Student: The target is the UPF0237 protein CME06_16130 from the FCB group, possibly a single domain of it, and the binder is an antibody Fv.

Target: MSHRVIITALGRNAPGIASGVTGALADVGADILDMSQTLLGDFFTMIIVADLSTATIDFGMVQEHLADRGVELGVRIVAQHEDVFRYMHRI

Starting design: VH: EVQLQESGPGLVQPSQSLSITCTVSGFPLSLDRIHWVRQSPGKGLEWLGVIDYQGDTYYNAAFISRLSISKDNSKSQVFFKMNSLQTNDTAIYFCVRISLSSGSNNYWGQGTLVTVSA VL: DVLMTQTPLSLPVSLGDQASISCRSSQTLENIFVDVQLEWYLQKPGQSPKLLIYKASTRFSGVPDRFSGSGSGTDFTLKISRVEAADLGVYYCFQFQYLPSTFGGGTKLEIK

How does the antibody sit?

Tutor: All structures and binding outcomes here are predictions, not measurements. H: and L: mark the antibody's heavy and light chains, each numbered sequentially; target residues have no prefix.

CDR-H3 lies along an acidic helix, where H:R97 pairs with E64, and H:S99, H:S101 and the H:L100 backbone hydrogen-bond to D68. H:R33 forms salt bridges with D68 and E72, while H:L31 and H:Y53 reach D27 and H65. In CDR-L1, L:F33 rests against L10, G11, R12 and F43, and L:D35 pairs with R76. Each round modifies the best design so far, the template.

Student: What does H:L100G/L:D35R do?

Tutor: It is expected to hurt. The leucine lies against D68, V71 and E72, packing that glycine cannot supply, and arginine would face R76 with a like charge. Either could matter, but the variant has no reliable pose to inspect.

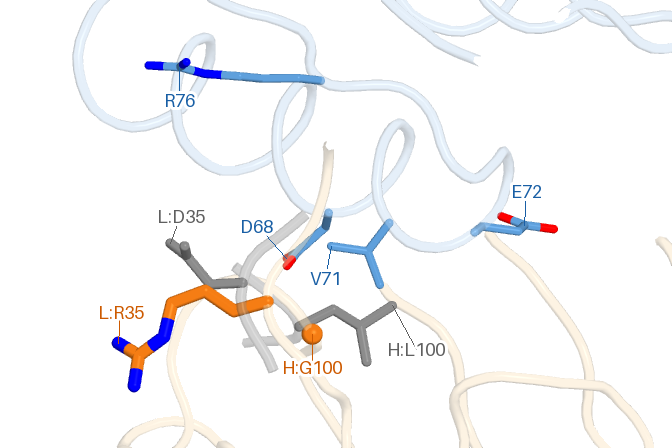
H:L100G/L:D35R beside D68, V71, E72 and R76, with old side chains gray, new ones orange and target residues blue. Only one of the repeated predictions is pictured each time, with dashes for its possible hydrogen bonds; the discussion ignores those that don't recur across predictions.

Student: And H:R33S/H:Y53F?

Tutor: That is a far poorer predicted binder, with no dependable placement. Serine cannot form the salt bridges to D68 and E72, and phenylalanine lacks the hydroxyl for hydrogen bonding to D27 and R69. The two losses cannot be separated.

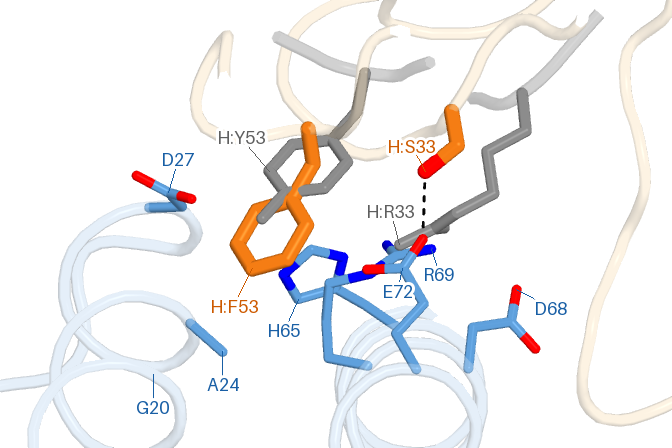
H:R33S/H:Y53F near D27, H65, D68, R69 and E72.

Student: What about H:R33D/H:Y53H at the same positions?

Tutor: It is expected to be a much weaker binder. Aspartate puts negative charge where arginine pairs with two acids, plausibly causing repulsion in this template. The pose is too uncertain to say whether histidine keeps tyrosine's contacts.

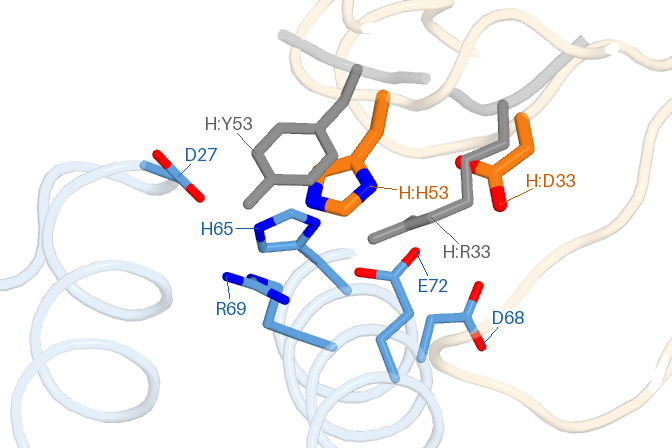
H:R33D/H:Y53H laid onto the template's pose, with D27, H65, D68, R69 and E72.

Student: How does H:S101T/L:D35L fare?

Tutor: The pair is expected to hurt badly. Leucine cannot keep the salt bridge to R76, and threonine's extra methyl might crowd serine's place against A67 and D68. Without a trustworthy pose, these are inferences.

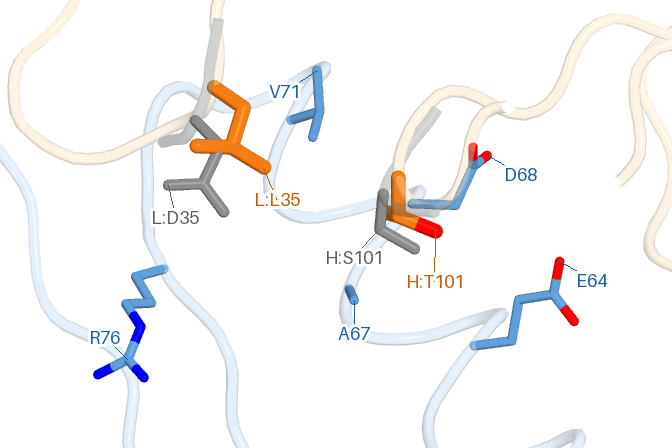
H:S101T/L:D35L with A67, D68 and R76.

Student: And H:Y53H/L:I32E?

Tutor: This is a better predicted binder and becomes the template. Where L:I32 only grazes F43, glutamate forms a salt bridge with R12. Histidine keeps the hydrogen bond to D27 and the packing against H65 and R69, but drops the hydrogen bond to R69. Meanwhile, H:R33 loses its bridge to D68 and sits near the like-charged R69. The R12 pairing is a plausible gain, though neither substitution is tested alone.

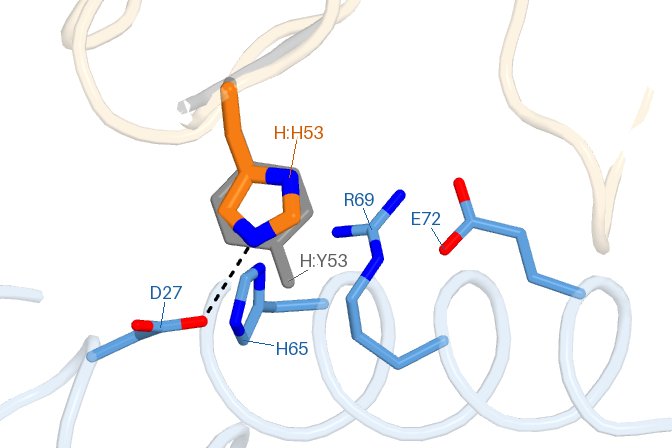
H:Y53H among D27, H65, R69 and E72.

Student: What comes of H:G26F/H:L100K?

Tutor: Predicted binding is about the same, so the template stays. H:G26 brushes M61, and phenylalanine finds no lasting contact. Lysine keeps the backbone hydrogen bond to D68 and lies against V71 and E72, its long carbon chain apparently standing in for leucine.

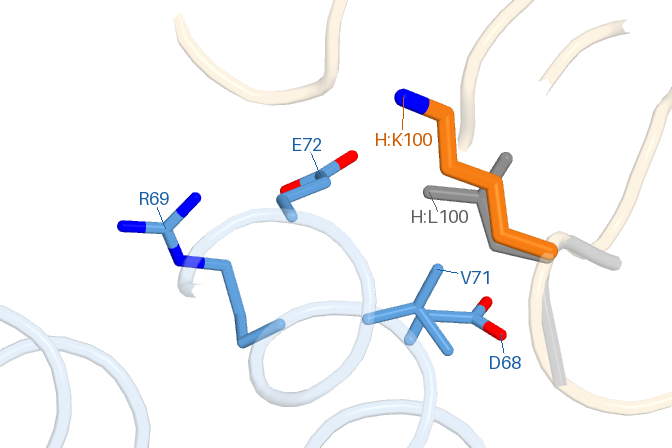
H:L100K beside D68, R69, V71 and E72.

Student: And H:S101H/L:F33L?

Tutor: It is expected to be a weaker binder. Histidine preserves serine's hydrogen bonds to D68. Leucine still touches L10, G11 and F43, but loses the R12 contact and the backbone hydrogen bond to R76, suggesting that phenylalanine fills this site better.

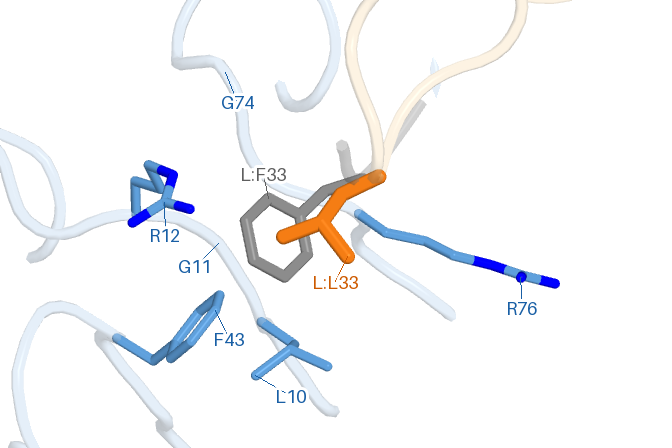
L:F33L with L10, G11, R12, F43 and R76.

Student: What about H:F27M/L:F33H?

Tutor: That is also a poorer predicted binder. H:F27 has no stable target contact, and methionine only skims E64. Histidine gains a hydrogen bond to the R12 backbone but loses L10 and R76. Although H:R33 regains its bridge to D68, a smaller, polar ring seems an inadequate replacement at L:33.

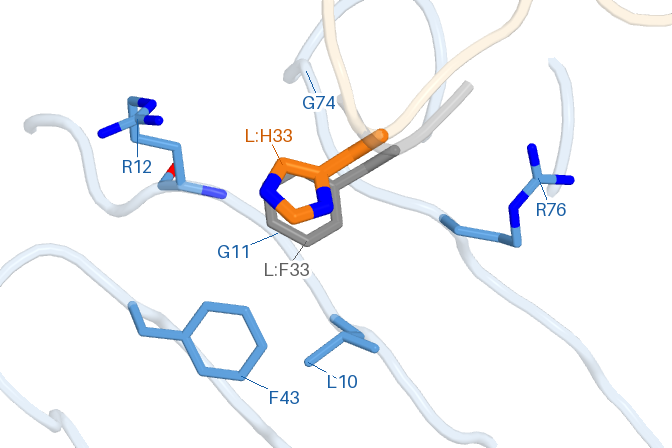
L:F33H with L10, G11, R12, F43 and R76.

Student: How about H:S101W/L:N31Y?

Tutor: These substitutions are expected to hurt. Tryptophan spreads over Q63, E64 and A67 but gives up serine's side-chain hydrogen bond to D68, perhaps a poor trade. Tyrosine loses asparagine's faint touch on G74 and gains nothing steady.

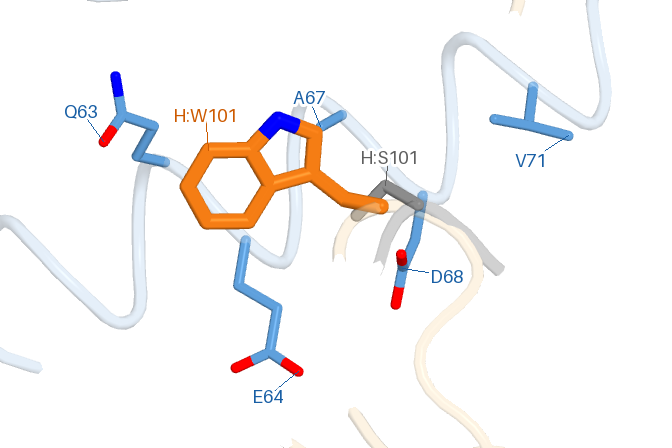
H:S101W near Q63, E64, A67 and D68.

Student: And H:L31N/H:S99Q?

Tutor: A much weaker binder is expected, and its position is uncertain. H:L31 nestles against D27, V28 and I57, a partly nonpolar patch that probably suits asparagine less. Glutamine may be too long to reproduce serine's hydrogen bonds to E64 and D68.

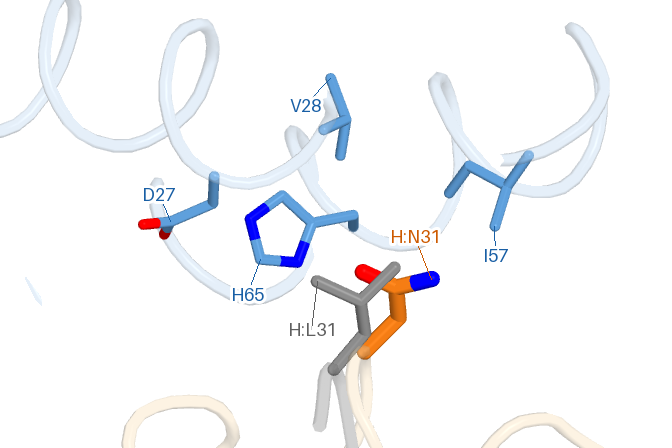
H:L31N beside D27, V28, I57 and H65.

Student: What does H:L31V/H:R33A/H:L100I/H:S101N give?

Tutor: A far poorer predicted binder that cannot be placed reliably. Valine shortens the reach toward V28 and I57, alanine removes the charge pairing with E72, and the other substitutions reshape the loop against D68. No single one can be blamed.

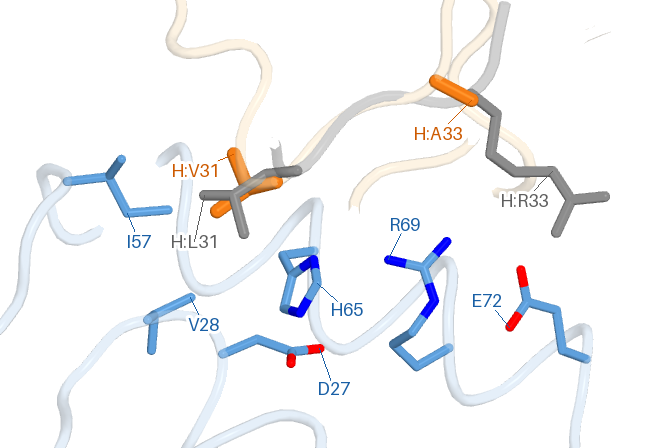
H:L31V/H:R33A with V28, I57, R69 and E72.

Student: And H:S101K/L:D35Y?

Tutor: This is expected to hurt greatly, leaving no credible pose. Lysine might seem suited to an acidic helix, but may not fit where serine bonds to D68. Tyrosine also removes the charge that pairs with R76.

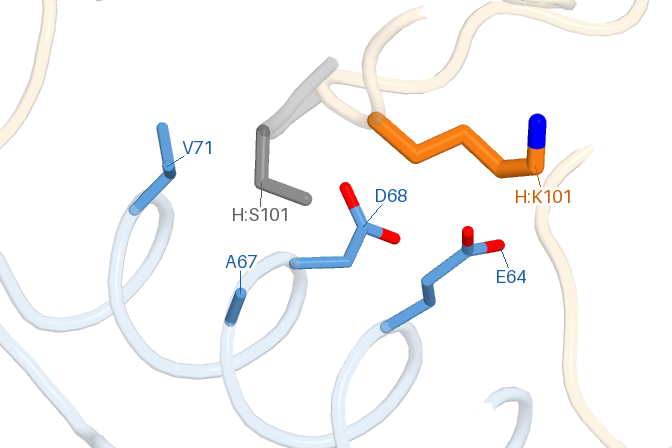
H:S101K near E64, A67, D68 and V71.

Student: What happens with H:L31K/H:S101G?

Tutor: It is expected to be a far weaker binder. Lysine would bring charge to V28 and I57, and glycine has no hydroxyl to offer D68. The pose is unresolved, so both explanations are tentative.

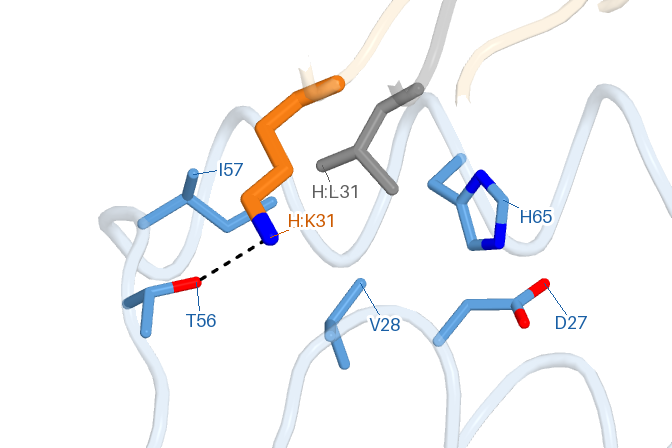
H:L31K among D27, V28, T56, I57 and H65.

Student: And H:R33S/H:H53Y/H:L100K/L:E32L?

Tutor: That makes a poorer predicted binder. Serine loses the salt bridge to E72, although lysine forms its own, and tyrosine keeps the bond to D27. Leucine gives up the bridge to R12, and H:L31 slips off V28. Those losses may outweigh what lysine adds.

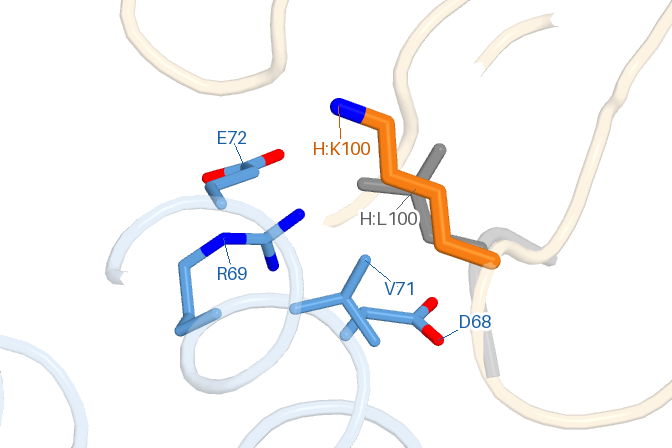
H:L100K with D68, R69, V71 and E72.

Student: How does H:D56S/L:Q97L do?

Tutor: It is expected to help, and both substitutions enter the template. The contacts do not explain this well. Neither original residue holds the target, nor does the serine, and leucine merely brushes V71. L:V34 gains contact with G74, while H:L100 loses its packing against D68 and E72. Shedding negative charge may suit this acidic surface.

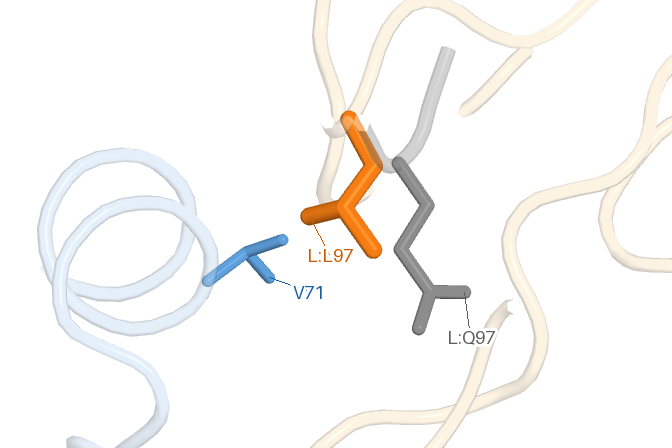
L:Q97L beside V71.

Student: What about H:D32S/H:R33D/H:L100K/H:S102N?

Tutor: This is expected to be a stronger binder and becomes the template. H:D32S removes a negative charge near D68. H:D33 pairs with R69, though it lies close to E72, and H:K100 takes over the salt bridge to E72. H:S102N loses only glancing contacts, and H:S99 drops its hydrogen bond to E64.

Earlier, H:R33D appears in a far poorer predicted binder and H:L100K brings no evident gain, so the benefit probably depends on rearranging several charges together.

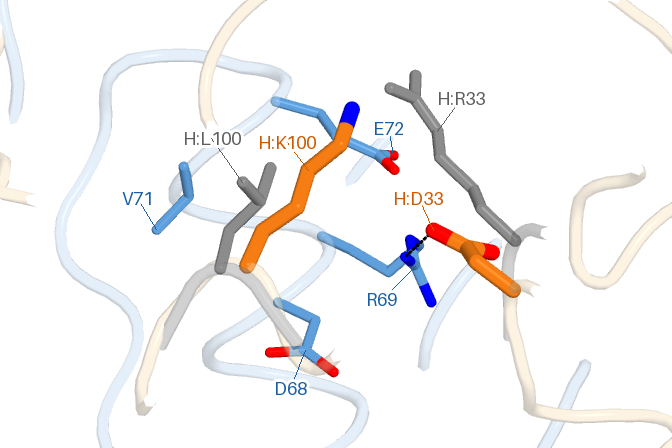
H:R33D/H:L100K with D68, R69, V71 and E72.

Student: And L:F60L/L:F96N?

Tutor: Little change in binding is expected, and the template stays. Neither position steadily touches the target before or after. Elsewhere, L:Q37 gains contact with V71, while H:K100 loses its bridge to E72 and H:S101 its packing against D68.

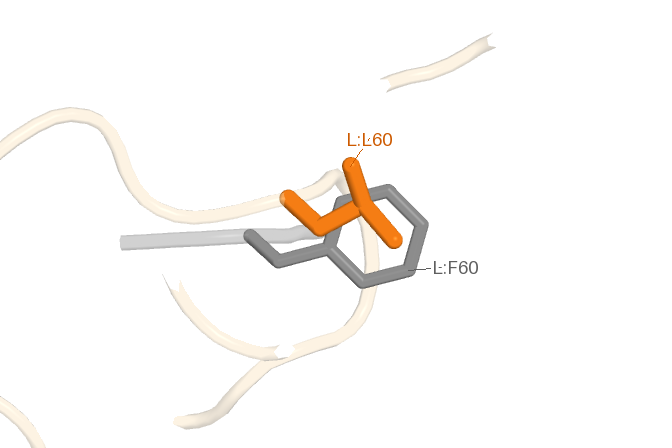
L:F60L, with no target residue near enough to draw.

Student: Which design is best overall?

Tutor: The one carrying H:D32S/H:R33D/H:Y53H/H:D56S/H:L100K/H:S102N and L:I32E/L:Q97L. It is a far better predicted binder than the start, with a confidently modelled interface.

Final design: VH: EVQLQESGPGLVQPSQSLSITCTVSGFPLSLSDIHWVRQSPGKGLEWLGVIDHQGSTYYNAAFISRLSISKDNSKSQVFFKMNSLQTNDTAIYFCVRISKSNGSNNYWGQGTLVTVSA VL: DVLMTQTPLSLPVSLGDQASISCRSSQTLENEFVDVQLEWYLQKPGQSPKLLIYKASTRFSGVPDRFSGSGSGTDFTLKISRVEAADLGVYYCFQFLYLPSTFGGGTKLEIK

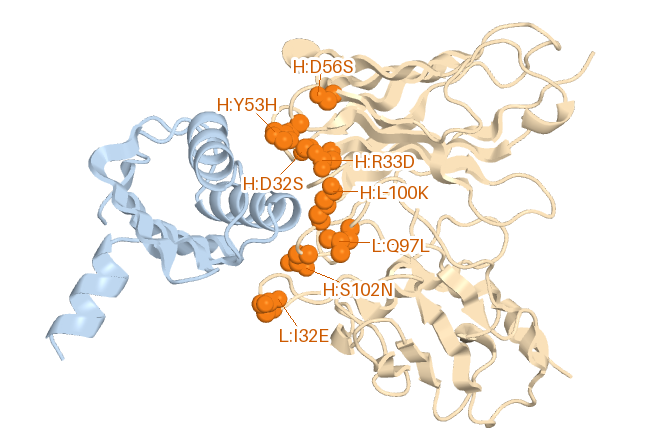
The whole final complex, with the target pale blue, the binder pale orange and side chains that differ from the start as orange spheres.

Student: So what does this target want from a binder?

Tutor: The predictions favor charges matched to individual partners: H:R97 with E64, H:K100 with E72, H:D33 with R69, L:E32 with R12 and L:D35 with R76. They favor small hydrogen-bonding serines at H:99 and H:101 around D68, and a ring at H:53 that can bond to D27. For nonpolar packing, they prefer leucine at H:31 against V28 and I57, and phenylalanine at L:33 against L10 and F43.

They argue against polar or shorter residues at H:31, replacing H:S101 or L:F33, losing the acids that face R12 and R76, and removing H:R33 without rebalancing the nearby charges. Because the substitutions come in groups, each single-position preference remains an inference.